# A nanobody against a bacterial ribosome-associated protein

The surface this nanobody covered on its target, a bacterial ribosome-associated protein, was made of a short helix, the loops on either side of it and a neighbouring turn between strands. Acidic side chains lay there among nonpolar ones.

The target sequence was: MTNRDDHAATTSDAPAHAESLPLRDDMIRLGQALKLAALVDDGAMAREVIEAGEVTVNGQVRTQRGAQLRDGDVVEFAGEAFVVAASRA

The starting nanobody was: EVQLVESGGGLVQPGGSLTLSCAASGFTVSSPTMAWYRQAPGKKRELVAFITSLGFTKYMDSVKGRFTISRDNAKNSVYLQMNSLRAEDTAVYYCAASFPGQPGASWGQGTLVTVSS

Structure prediction before any mutation:
Amino acid sequence: MTNRDDHAATTSDAPAHAESLPLRDDMIRLGQALKLAALVDDGAMAREVIEAGEVTVNGQVRTQRGAQLRDGDVVEFAGEAFVVAASRA
Amino acid sequence: EVQLVESGGGLVQPGGSLTLSCAASGFTVSSPTMAWYRQAPGKKRELVAFITSLGFTKYMDSVKGRFTISRDNAKNSVYLQMNSLRAEDTAVYYCAASFPGQPGASWGQGTLVTVSS
Repeated sequence: MTNRDDHAATTSDAPAHAESLPLRDDMIRLGQALKLAALVDDGAMAREVIEAGEVTVNGQVRTQRGAQLRDGDVVEFAGEAFVVAASRA
Repeated sequence: EVQLVESGGGLVQPGGSLTLSCAASGFTVSSPTMAWYRQAPGKKRELVAFITSLGFTKYMDSVKGRFTISRDNAKNSVYLQMNSLRAEDTAVYYCAASFPGQPGASWGQGTLVTVSS
């Protein structure tokens, strides 16, 4: 939902594009996904931003860094977004 | 209402410095993740740096060591100190605020930085 009271901000689109985050497995944990997407530098940062409620999965805030992500899950943080793309071996 | 207003852009020679400012209203800059993005002509908008509510910072590799993001809660503002500027830093720079649970980010109008001889 866009901010209706926001006069100067641009809110029309999700981040310019959601990059695909390809996996070898059918699942990745949220903290590891942020590291793999290069949105955080290490596990400590991943833990802190997730526990502070700054990360959403499919539009909902998730506060556990161990939350399981599967194919098609959309993660947003810091104005960036990616879509989990699981590849089965 | 959330508003972000960038300023401080301009023409600068390679090796020079600029400080970009982002004045916020309608929220406290310490609450969301605040970020700087840039978009060069013909290129996709890219994340330059962000600072989280907890004070963690992250920089794209090409600006690390040259740019510094900071926050001044008393002025409700975020800054991007840009040093050792290069031609490839030429872009429109945008301030953004990311509020968890809200779709998309809130964006400013942008400020143009041109690095040229």

Every structure and outcome here was computed, and nothing was measured in a laboratory. Residue numbers run sequentially along each chain and follow no antibody scheme.

Let us begin with the starting model. From the binder's CDR2, F50, T52, L54 and F56 lay against the target helix at M45, E48 and V49, while K58 formed a salt bridge with target D41. Binder T33 and S53 hydrogen-bonded to target E54, and binder Y37, L47 and S98 met the target's turn from A78 to E80. Each variant was built on the best design so far, which we will call the working design.

1. T52H+F56K made the binder bind the target worse in the prediction. Binder T52 had rested on target V49, and F56 on target M45 and E48. The variant could not be placed reliably, so we can only suppose that histidine was too bulky beside the helix, or that lysine covered it less well. The starting nanobody remained the working design.

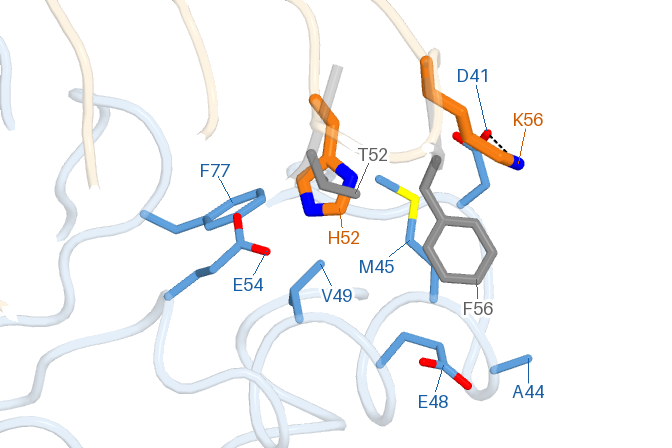
T52H+F56K is shown near target M45, E48 and V49, with old side chains in gray, new ones in orange and target residues in blue. The close-ups each come from a single predicted structure, whose polar contacts are dashed; the text follows the consensus of the predictions, so the two can differ.

2. A35W+S106Y rendered the binder far less potent in predicted binding. Binder A35 had made no lasting contact, S106 had only grazed target A9, and no dependable pose emerged afterwards. Those contacts explain little, although a tryptophan in place of a small alanine may have disturbed the nanobody's own packing.

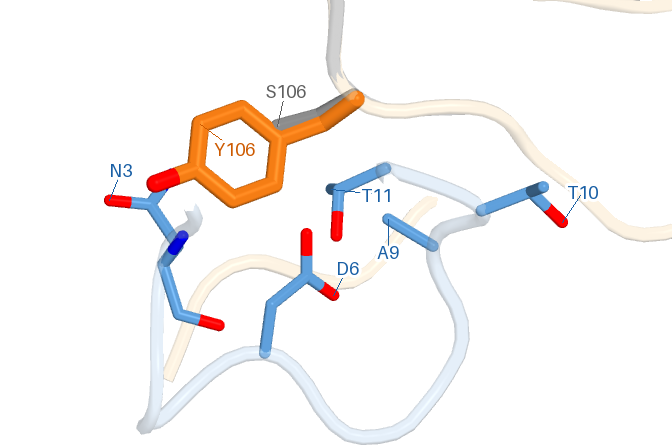
S106Y is overlaid on the earlier pose, near target A9, T10 and T11.

3. Owing to T33W+P103I, the modelled complex weakened greatly. Binder T33, in CDR1, had hydrogen-bonded to target E54 and touched A78, whereas P103 had no steady partner. The new arrangement was uncertain. Threonine offers a hydroxyl and a methyl group in very little space, which tryptophan cannot imitate, but losing the proline may also have altered CDR3.

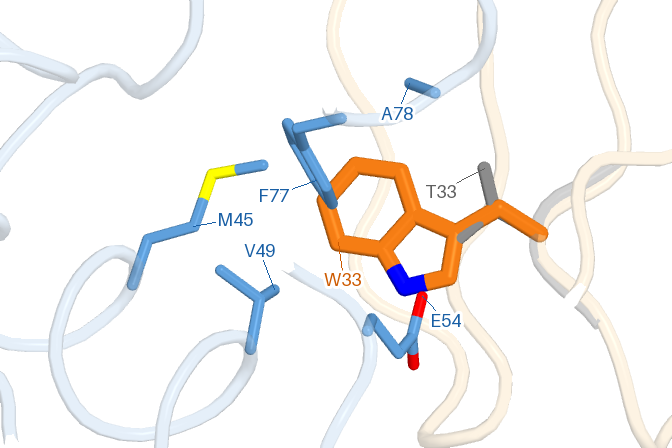
T33W is overlaid on the earlier pose, beside target E54, F77 and A78.

4. F56V+K58R worsened predicted binding. Binder F56 had covered target M45 and E48, and K58 had paired with target D41 while hydrogen-bonding to the backbone of A38. No trustworthy pose showed what replaced these contacts. Valine may have been too short to reach the helix, or arginine's broad tip may have fitted poorly despite keeping the charge.

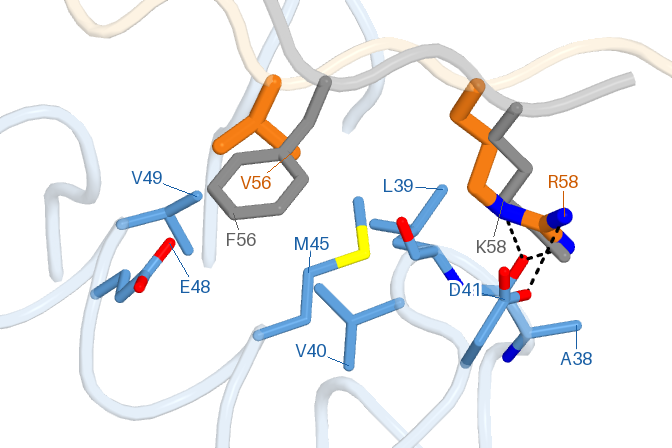
F56V+K58R is shown with target A38, D41, M45 and E48.

5. T52N+S106R left the binder much less potent at binding, as computed. Binder T52 had leaned on target V49, with S106 at the fringe near target A9, and the variant found no convincing placement. Asparagine lacks threonine's methyl group and plausibly suited a valine neighbour less well, though its effect cannot be separated from the arginine's.

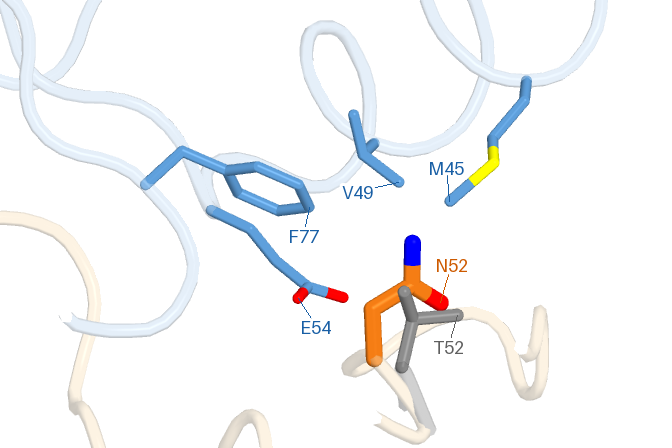
T52N is overlaid on the earlier pose, among target M45, V49, E54 and F77.

6. With F50V+F56R, the predicted complex strengthened greatly. Binder F50 had touched target M45, F77 and A78, while the smaller V50 touched only M45. Binder R56 lay along target A44 and M45 and formed a salt bridge with E48, which phenylalanine had merely rested against. The pose shifted, bringing binder T33 onto target F77 and binder Y37 onto target A78. Both charge pairing and a looser fit at position 50 may have helped, and the pair was carried into the working design.

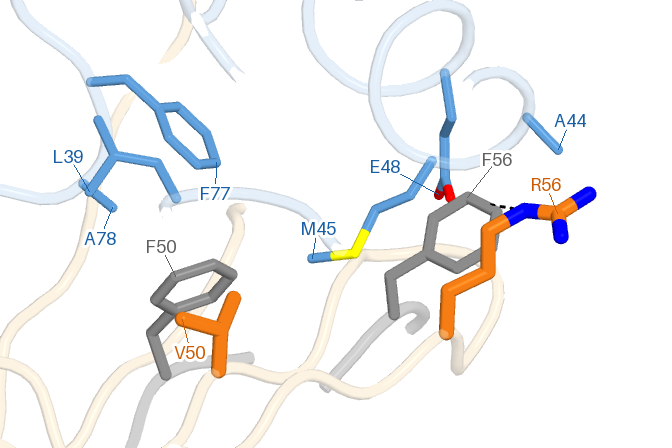
F50V+F56R is shown with target A44, M45, E48, F77 and A78.

7. L54I+R56Y made the binder bind far worse than this new working design in the model. Binder I54 still touched target E48 but lost the backbone hydrogen bond that L54 had made to it. Y56 lay on target M45 and E48 without a salt bridge, and as the pose moved, binder V50 left target M45. Loosening the hold on E48 from both positions may explain the loss.

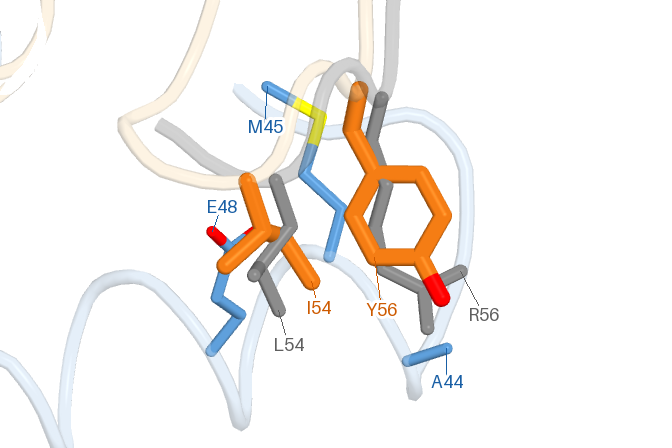
L54I+R56Y is shown beside target A44, M45 and E48.

8. R56Y+T57I rendered the binder neither clearly more nor less potent in predicted binding. Binder Y56 kept the packing on target A44 and M45 but gave up the E48 salt bridge, and position 57 only brushed the target before and after. So the salt bridge appeared dispensable here, which suggests that the previous loss involved L54I, alone or in combination. The working design kept R56 and T57.

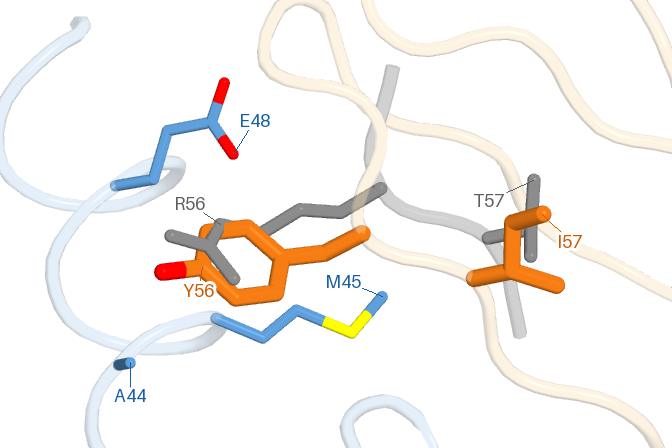
R56Y+T57I is shown beside target A44, M45 and E48.

9. Owing to S53M+Q102R, the computed complex strengthened. Binder S53 had by now only skimmed target E48, whereas M53 lay against target E54 and hydrogen-bonded to it through its own backbone. The pose shifted, and binder T33 and V50 gained target A78 as V50 and T52 left target M45. Position 102 had no steady contact either way. Methionine offers the more visible explanation, but added positive charge near an acidic target may have contributed. Both mutations joined the working design.

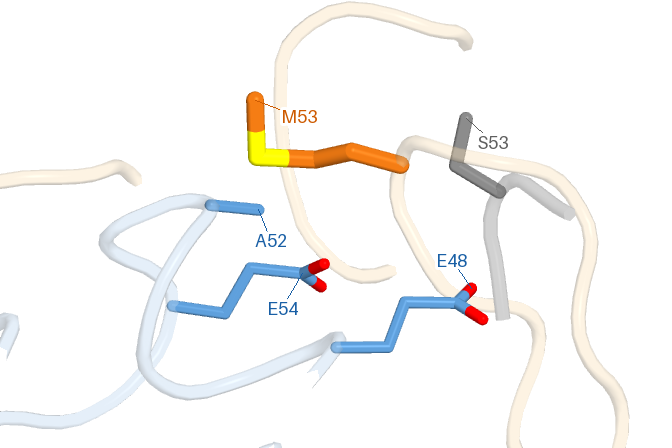
S53M is shown with target E48, A52 and E54.

10. T52R+R56W made predicted binding far worse. Binder T52 had sat on target V49, and R56 had reached across target M45 to pair with E48. The variant's position could not be settled. Putting such large side chains against the same helix probably crowded it, and this was another loss accompanying the replacement of T52.

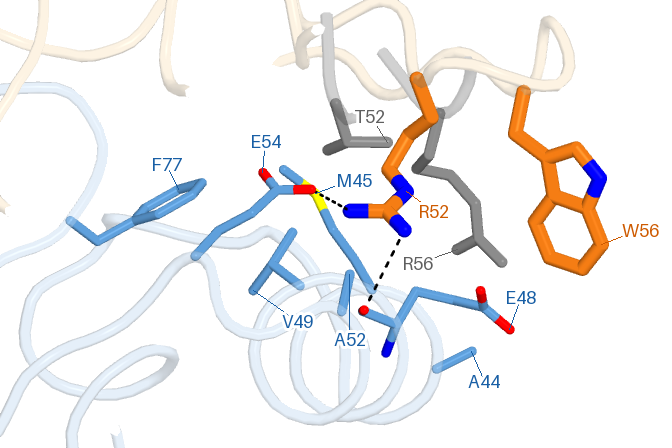
T52R+R56W is shown near target M45, E48 and V49.

11. R56H+K58F rendered the binder less potent at binding in the model. Binder H56 kept the packing on target M45 and E48, with a hydrogen bond to E48 replacing the salt bridge. F58 still covered target L39, V40, D41 and M45, but could neither pair with D41 nor donate a hydrogen bond to the A38 backbone. Since the packing survived, the lost polar interactions were the likely cost.

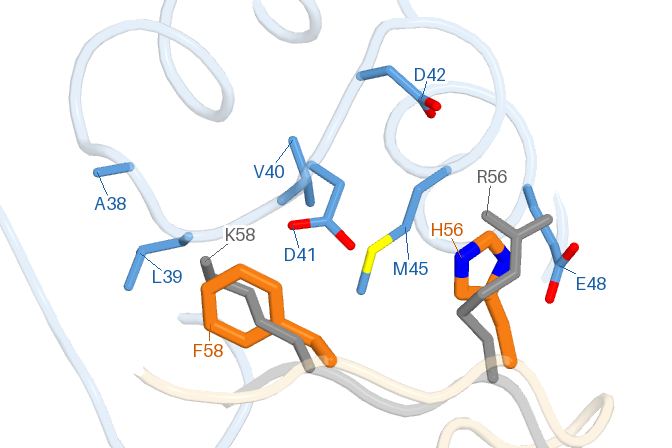
R56H+K58F is shown with target A38, L39, D41, M45 and E48.

12. With T33K+R56N, the modelled complex weakened sharply. Binder T33 had bonded to target E54 while nestling against F77 and A78, and R56 had paired with target E48. No reliable pose resulted. Lysine might look attractive beside a glutamate, but it may have been too long for this spot, and asparagine lacked arginine's reach and charge.

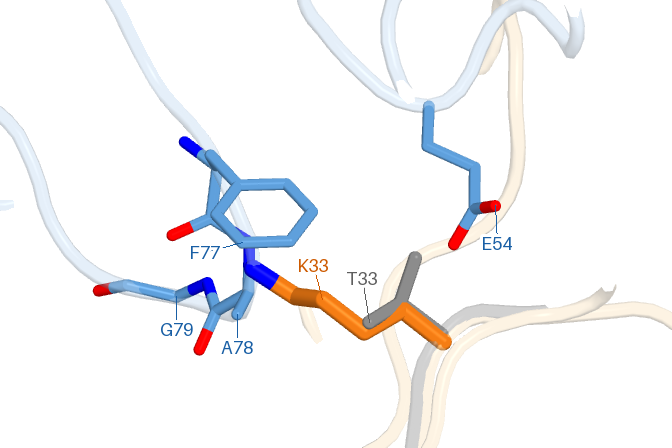
T33K is overlaid on the earlier pose, near target E54, F77 and A78.

13. M53S+R56Y made the binder bind worse, by prediction. Binder S53 traded methionine's contacts with target E54 for a backbone hydrogen bond to E48, and Y56 lay on target A44 and M45 without a salt bridge. Binder T52 gained contacts with the helix, while T33 and V50 lost target A78 and K58 lost its bond to target A38. R102 was still present, so the result was consistent with a useful role for M53, without isolating it.

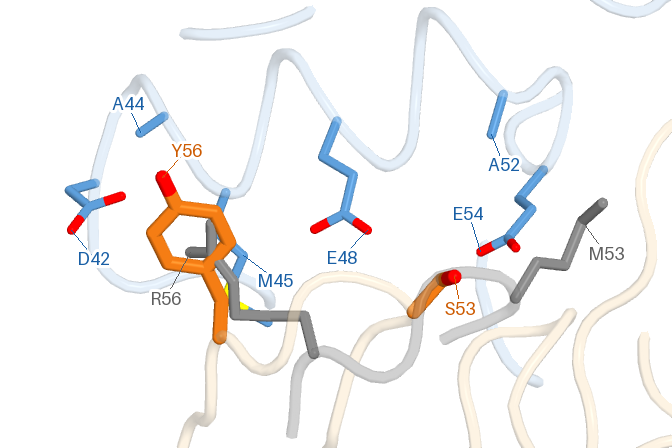
M53S+R56Y is shown with target A44, M45, E48 and E54.

14. T57K+K58A lowered the binder's expected binding potency. Binder A58 touched only target M45, giving up lysine's salt bridge, hydrogen bond and packing along the target loop from A38 to D41. K57, like the threonine before it, hardly reached the target. A positive charge one position along apparently could not stand in for K58.

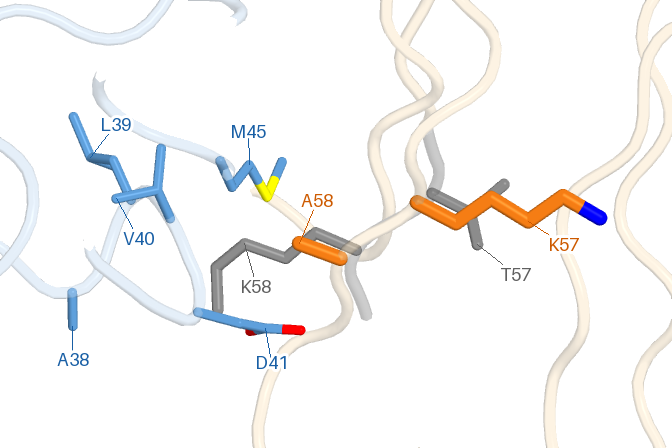
T57K+K58A is shown beside target A38, L39, V40, D41 and M45.

15. Owing to S98E+G101E, the predicted complex became much weaker. Binder S98 had touched target A78 and hydrogen-bonded to the G79 backbone, while G101 had passed lightly by target G59 and V61. The new contacts could not be established. The glutamates may have been repelled by this acidic surface, or been too large for the space.

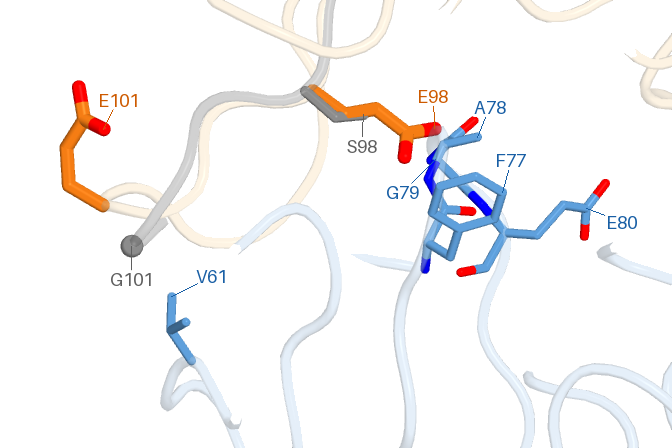
S98E+G101E is overlaid on the earlier pose, near target V61, A78, G79 and E80.

16. L54F+P100V made computed binding far worse. Binder L54 had rested on target E48, P100 had only glanced off target G53 and V61, and the variant had no well-defined pose. Such modest contacts do not explain so large a loss. An ill-fitting ring is one possibility, and a CDR3 loosened by losing proline is another.

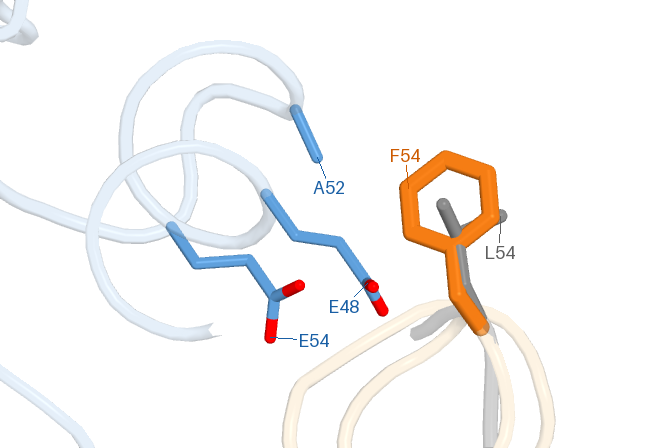
L54F is overlaid on the earlier pose, beside target E48, A52 and E54.

17. K58D+S106K rendered the binder far less potent in predicted binding. Binder K58 had been paired with target D41, whereas S106 had scarcely met target S12. Although the model gave no firm placement, an aspartate facing an aspartate suggests repulsion. We cannot clear S106K, however, because every variant that changed S106 fared badly.

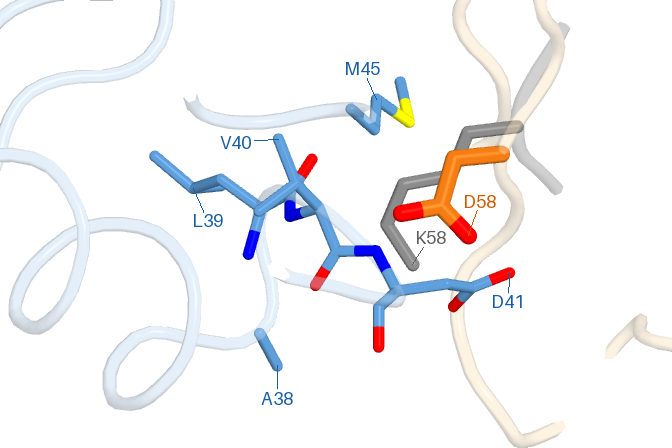
K58D is shown with target A38, L39, V40, D41 and M45.

18. With S98V+A105P, the modelled complex strengthened. Binder V98 gave up serine's hydrogen bond to the target G79 backbone and packed against both A78 and G79, while P105 stayed at the margin. Binder P100 gained target E54, although T33 lost target F77 and Y37 lost some contact with the turn. Valine may have fitted the turn more snugly, and proline may have stiffened CDR3. Both entered the working design.

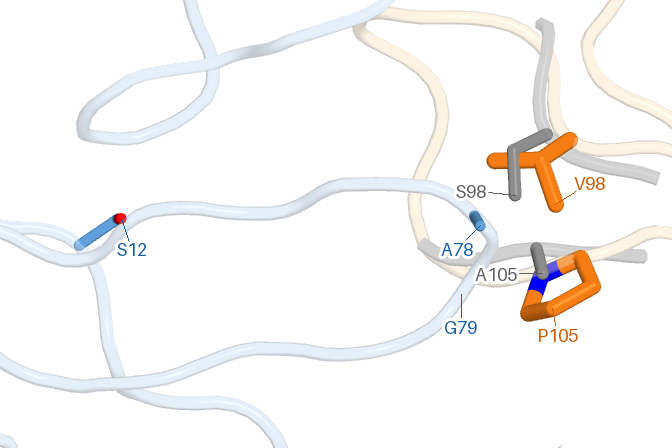
S98V+A105P is shown near target S12, A78 and G79.

That left F50V+S53M+F56R+S98V+Q102R+A105P as the best design overall, with a confidently modelled interface and far better predicted binding than the start.

Its sequence was: EVQLVESGGGLVQPGGSLTLSCAASGFTVSSPTMAWYRQAPGKKRELVAVITMLGRTKYMDSVKGRFTISRDNAKNSVYLQMNSLRAEDTAVYYCAAVFPGRPGPSWGQGTLVTVSS

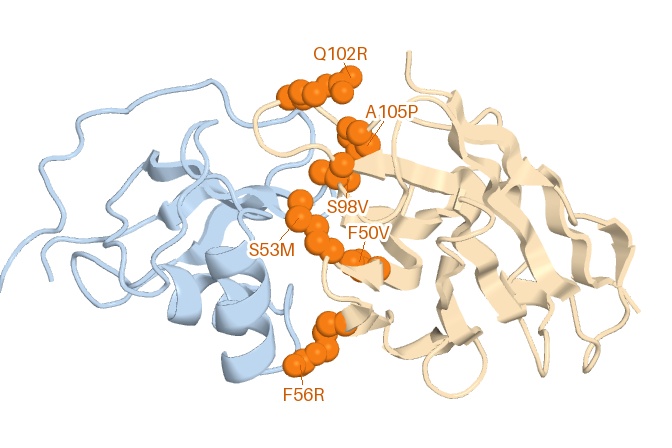
The whole final complex is shown with the target in pale blue, the binder in pale orange and the side chains that differ from the start as orange spheres.

So what did this target want from a binder? Along the helix and the loop before it, the predictions favored long, positive side chains that could both pack and pair charges. Binder K58 held target D41 and the A38 backbone, and R56 crossed target M45 to pair with D42 and E48 in the final model, although tyrosine was tolerated there in one combination.

Around target V49, E54 and the turn, the predictions favored compact binder residues: threonines at 33 and 52, and valines at 50 and 98. Beside them, binder M53 and P100 lay on target E54, and framework Y37 and L47 held the turn at target E80.

They disfavored variants that enlarged T33 or T52, replaced K58 or L54, or brought new acidic side chains to this acidic surface. Because the mutations always came in pairs, each of these preferences remains an inference about predicted binding.